# Nanobody variants against a group II intron maturase domain

The target is a group II intron maturase-specific domain-containing protein from Pseudomonadota.

Target sequence: MRLKLKNVNEWARLVRNKYSLSYIWELFCAKLEGHIRYFGVSFNIERVKVFVNKAVLTLFKWLNRRSQRKSFNWEQFSLFIGKNPLPKIKVHHPLF

Starting nanobody, numbered sequentially: EVQLVESGGGLVQAGGSLRLSCVASGIDSSLLLMAWYRQPPGNERDWVATINIDGTQYADSVKGRFTVSRDNAKNTLYLQMNSLEPEDTATYYCWDFYDSIWGQGTLVTVSS

Backbone model:
Amino acid sequence: MRLKLKNVNEWARLVRNKYSLSYIWELFCAKLEGHIRYFGVSFNIERVKVFVNKAVLTLFKWLNRRSQRKSFNWEQFSLFIGKNPLPKIKVHHPLF
Amino acid sequence: EVQLVESGGGLVQAGGSLRLSCVASGIDSSLLLMAWYRQPPGNERDWVATINIDGTQYADSVKGRFTVSRDNAKNTLYLQMNSLEPEDTATYYCWDFYDSIWGQGTLVTVSS
């Protein structure tokens, strides 16, 4: 879990000024979907939910630092997420 | 199946208080990342508050007046609204980020 969050943190730090918000979000959701599909078994589902929550907070941290004087705040982020939903968290790899 | 049901809305005079509830069923999220939104008549849906694993965040327009809390044993998210103003008139919705679903909404009307 921590190693994966460190990778999200480093990625978000590097890309926050390189790409548009919509493209960063597209890439982020693809990373989350891959993680959910790989680790989304019934005994791991709660851990996947915690990972997704912390990954979203990590991305927000770096998006809040995109502009020198203008920050991307929680209100703007929440409205964006409301219009651009996160990938659904469900069991993709049943053990049987 | 996953459902969110908001309740507790109604008519209240300015300066009054209401407590909204959002009962979640079929959700296995433990209410880890959820939000309250509101839609004033004839306007777009606005963000009100978010609750996550690390804490709560509020829109500037409601900070200090509204408080989000949760009761995981009841699978219920609450919005305590104090010092209500006519500008708070809206249909209030809860949102579950993990299952990407909205509730049906509960109407709050604040009269002057």

All structures and binding outcomes here are computational estimates, and none has been measured.

## CDR2 and CDR1

What does I to K at binder position 53 do? The starting nanobody is the template, meaning the best design so far, and has no reliably modelled position on the target. The variant is predicted to bind worse. It also lacks a reliable pose, so contacts cannot explain why.

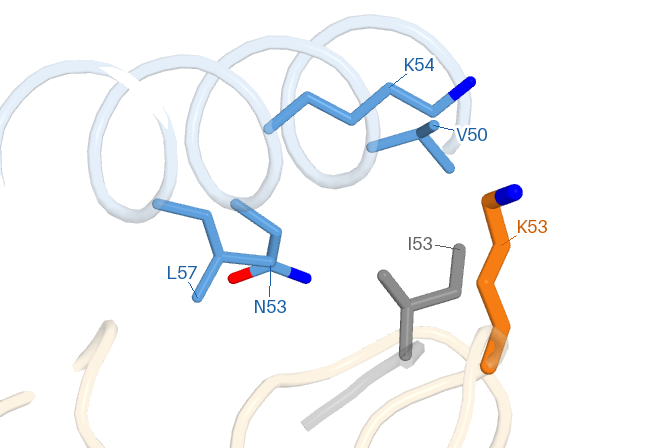
I to K at position 53 near target V50, N53, K54 and L57, with the old side chain gray, the new one orange and target residues blue. Throughout, dashed lines are the polar contacts of just the one model drawn; the text follows the consensus of the predictions, so the two can differ.

How do S to Y at position 30 and L to G at position 32 fare together? Neither original residue has dependable contacts. Predicted binding is about the same, and the placement remains uncertain.

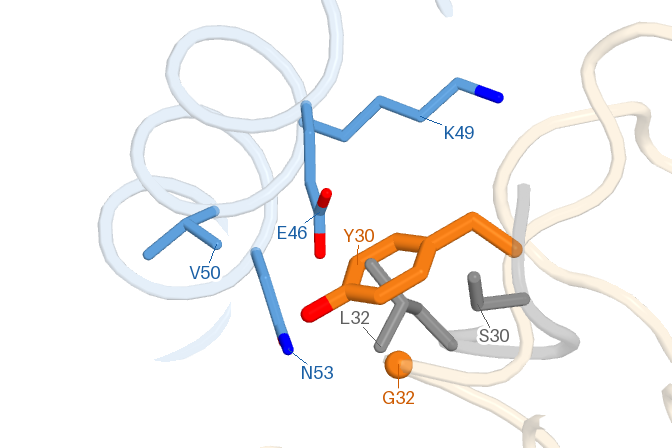
Replacements at positions 30 and 32 near target E46, K49, V50 and N53.

What about S to G at position 29? This serine has no established partner either. The replacement is predicted to strengthen binding greatly, and the variant becomes the template. A confident pose emerges, with G29 only grazing target I45, E46 and K49. Glycine's flexibility may let CDR1 settle so that its neighbors engage the target.

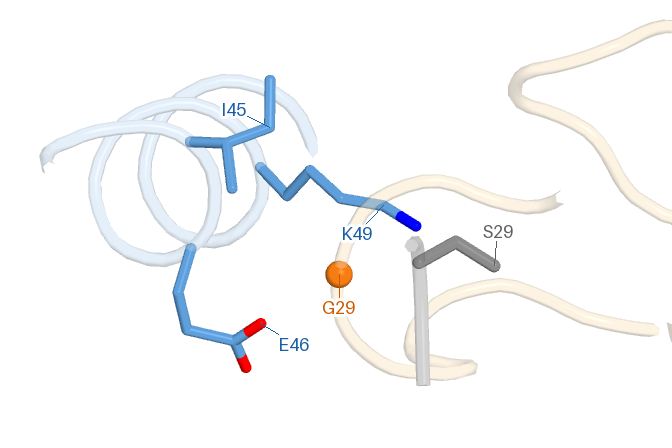
S to G at position 29 near target I45, E46 and K49.

## The three CDR loops

How does F to L at position 97 compare? In CDR3, F97 rests against target I81. The variant is inferior by the score. Leucine still reaches I81, as binder W95 now does, but binder I53 loses a backbone hydrogen bond to target N53. The smaller side chain may seat the nanobody differently.

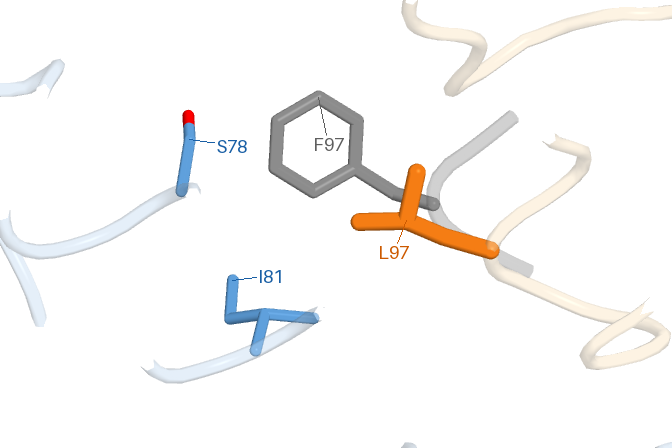
F to L at position 97 near target S78 and I81.

What follows from D to T at position 28 with G to S at position 29? D28 lies against target I45 and makes a backbone hydrogen bond to K49, while G29 brushes the same patch. The pair is expected to reduce affinity. T28 has no stable contact and S29 only skims K49. Binder S30 loses hydrogen bonds to target E46 and K49, and the backbone bond to target N53 passes from binder I53 to L32. CDR1 seems to loosen, though either replacement could be responsible.

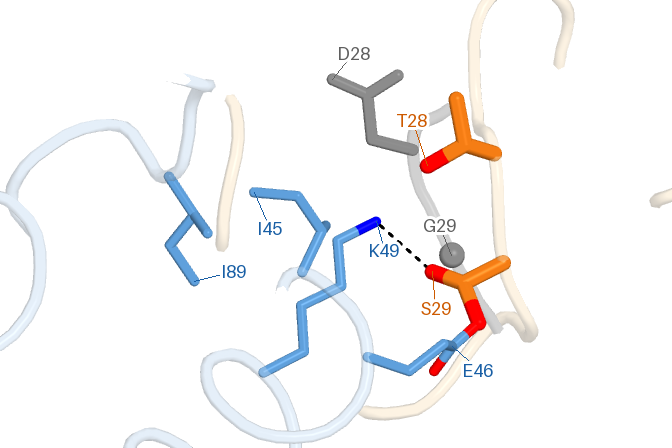
Replacements at positions 28 and 29 near target I45, E46, K49 and I89.

And D to Y at position 28 with F to L at position 97? D28 contacts target I45 and K49, and F97 contacts I81. The variant is predicted to bind far worse, and its placement becomes unreliable. L97 alone preserved a pose, so the extra harm probably comes from tyrosine or the combination.

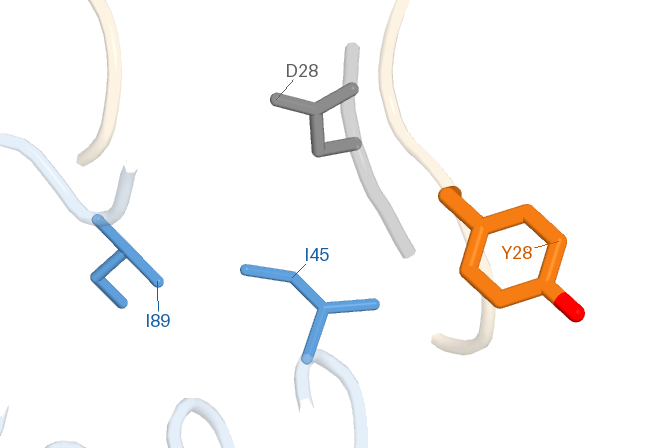
D to Y at position 28, laid onto the template's pose, near target I45 and I89.

What is the effect of I to E at position 53? Binder I53 sits against target V50, N53 and K54, with a backbone hydrogen bond to N53. Glutamate is predicted to destabilize the complex. It forms a salt bridge with target K54 but gives up V50 and N53. Binder D54 also leaves target L57, although F97 reaches target W74. Since lysine fared worse too, this site appears to prefer nonpolar packing to either charge.

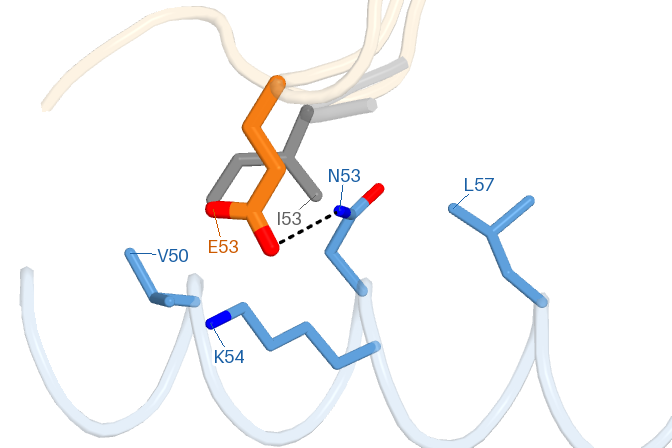
I to E at position 53 near target V50, N53, K54 and L57.

How do D to W at position 28 and W to Y at position 95 perform? D28 meets target I45 and K49, and W95 covers target G82. Together the replacements are predicted to weaken binding. W28 keeps aspartate's contacts, whereas Y95 only skims target I81, G82 and P85. New contacts from binder L32 to target N53 and binder Y37 to target L79 do not compensate. Looser packing at 95 is a plausible but unisolated cause.

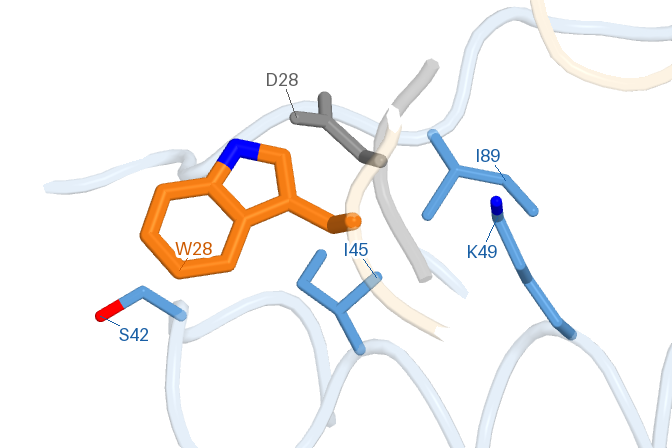
D to W at position 28 near target S42, I45, K49 and I89.

What happens with L to E at position 32 and D to T at position 54? L32 leans on target K49 and V50, and D54 on target L57. A large reduction in affinity is expected. No dependable pose remains. Glutamate might be repelled by target E46, but the two effects cannot be separated.

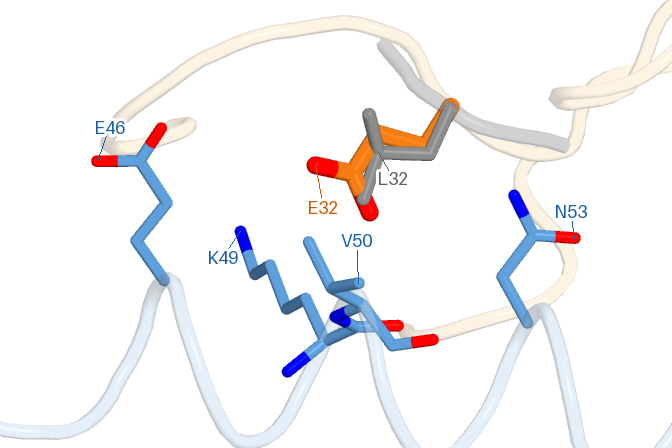
L to E at position 32 near target E46, K49, V50 and N53.

Where does F to W at position 97 leave the design? Phenylalanine's partner is target I81. The variant is about level by the score. Tryptophan adds target V56 and F77, so there seems to be room for a larger ring, without a clear benefit.

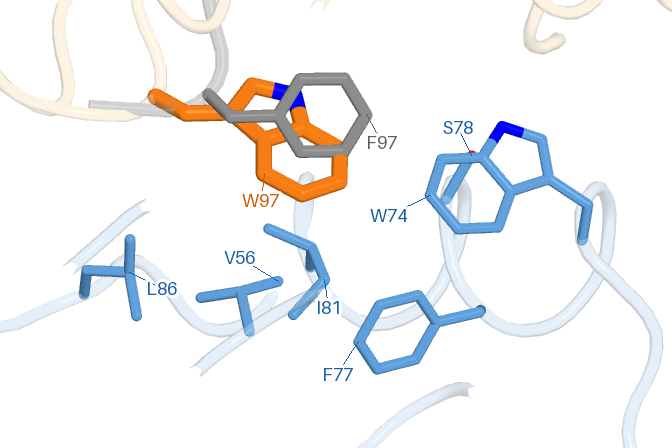
F to W at position 97 near target V56, F77 and I81.

What comes of L to Y at position 32? Leucine touches target K49 and V50. Expected affinity is essentially unchanged. Tyrosine keeps both contacts and hydrogen-bonds to target E46, while binder Y37 reaches target L79. The new bond may merely replace one with water.

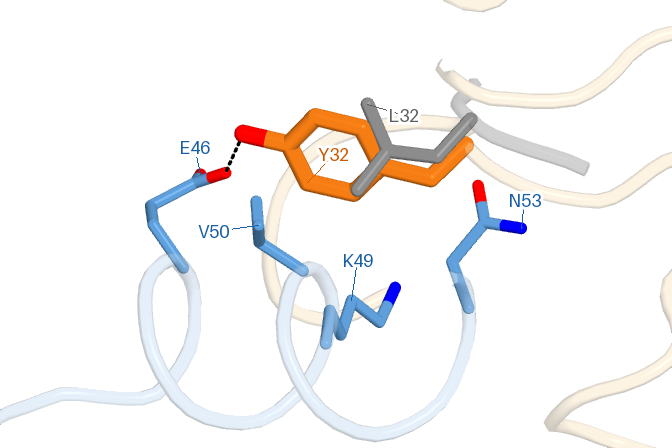
L to Y at position 32 near target E46, K49, V50 and N53.

How about N to F at position 52? Binder N52 adjoins target L57. The complex is predicted to be about as stable as before. F52 contacts target N53, L57 and W74, but binder D54 loses target L57 and binder W95 loses target G82. Gains and losses may cancel.

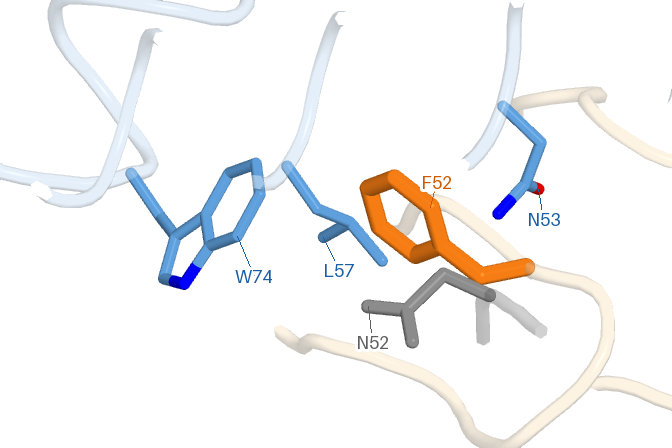
N to F at position 52 near target N53, L57 and W74.

What do N to A at position 52 and S to K at position 100 bring? N52 touches target L57, and S100 touches target P85. The pair is predicted to destabilize the complex severely, leaving no trustworthy pose. Alanine may remove useful packing, or lysine may sit poorly near target K88; neither is tested alone.

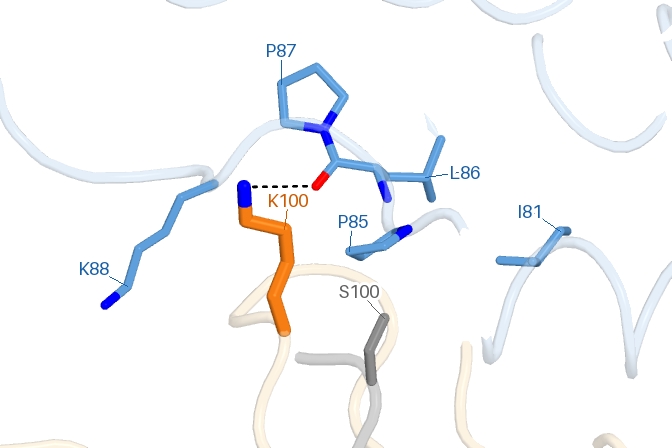
S to K at position 100 near target P85, L86 and K88.

## The target's helical face

How do L to W at position 33 and I to F at position 53 compare with the template? L33 touches only target V56, while I53 meets target V50, N53 and K54. This variant is superior by the score and becomes the template. W33 spans target N53, V56, L57, W74, F77 and I81, and F53 preserves isoleucine's contacts. Binder W95 gains target I81 and binder F97 gains V56 and L86, though binder N52 leaves L57. Fuller coverage of this hydrophobic patch probably helps, but neither replacement can be credited alone.

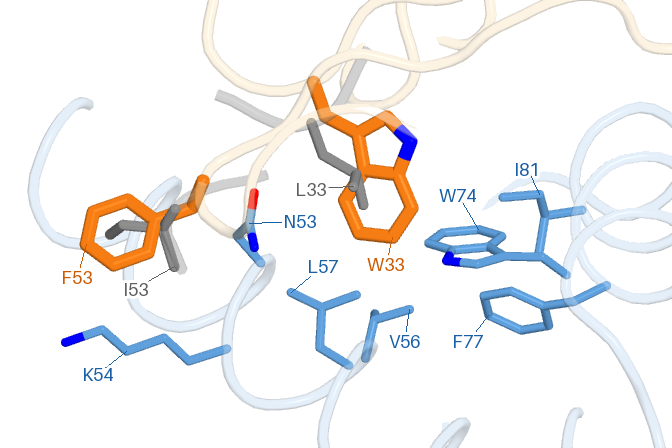
Replacements at positions 33 and 53 near target N53, K54, V56, L57, W74, F77 and I81.

What results from F to L at position 97 with Y to F at position 98? F97 now contacts target V56, I81 and L86. Y98 lies against target K49, V52 and I89 and hydrogen-bonds to the K49 backbone. The pair is expected to enhance affinity and is carried forward. L97 relinquishes I81, while F98 loses the hydrogen bond but adds target I45 and V48. At target N53, binder L32 gains packing and W33 trades packing for a backbone bond, which F53 loses. Removing the hydroxyl may let ring 98 nestle deeper. L97 was unfavorable earlier, so its effect may depend on its neighbors or be outweighed here.

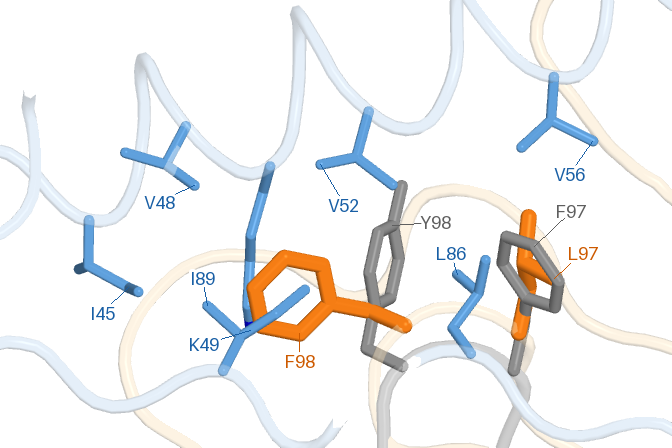
Replacements at positions 97 and 98 near target I45, V48, K49, V52, V56, L86 and I89.

What does L to Q at position 32 do? Leucine rests on target K49, V50 and N53. Predicted binding hardly changes, and the template stays. Glutamine keeps V50 and exchanges the other contacts for a hydrogen bond to target E46, apparently an even trade.

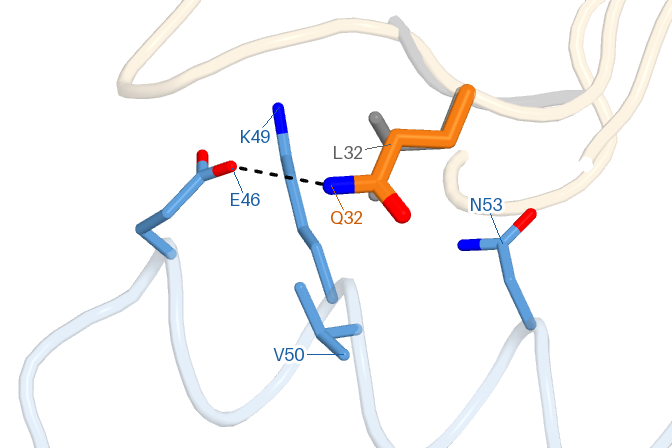
L to Q at position 32 near target E46, K49, V50 and N53.

## What the target wants

The best design carries G29, W33, F53, L97 and F98. It has a confidently modelled interface and is predicted to bind far better than the starting nanobody.

Final sequence: EVQLVESGGGLVQAGGSLRLSCVASGIDGSLLWMAWYRQPPGNERDWVATINFDGTQYADSVKGRFTVSRDNAKNTLYLQMNSLEPEDTATYYCWDLFDSIWGQGTLVTVSS

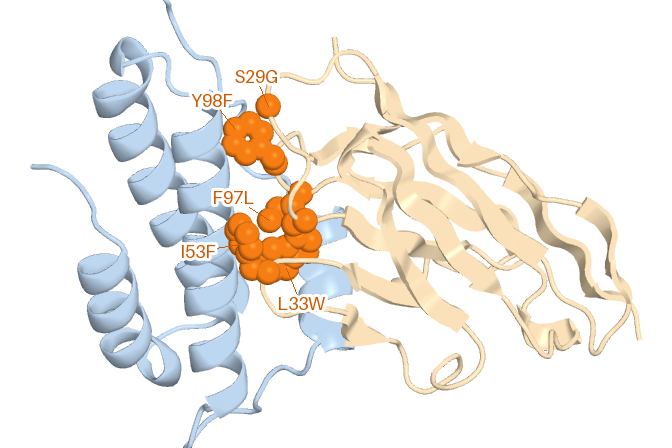
The final complex, with the target pale blue, the binder pale orange and changed side chains as orange spheres.

The predictions favor broad nonpolar coverage of the target's helices. Binder W33 covers the patch around target V56, W74, F77 and I81, with L97 alongside on V56 and L86. Binder F98 fits among target I45, V48, V52 and I89, and F53 lies across V50, N53 and K54. Binder W95 covers target I81 and G82, while framework Y37 and W47 extend the interface around target S78.

In CDR1, the predictions favor glycine at 29, with D28 and S30 retained for hydrogen bonds to target K49 and E46. Position 32 tolerates leucine, tyrosine or glutamine. Charge at binder position 53 is best avoided, and the paired results suggest caution with Y28, E32, A52, T54, Y95 and K100. An extra hydrogen bond, salt bridge or ring contact does not by itself ensure better predicted binding.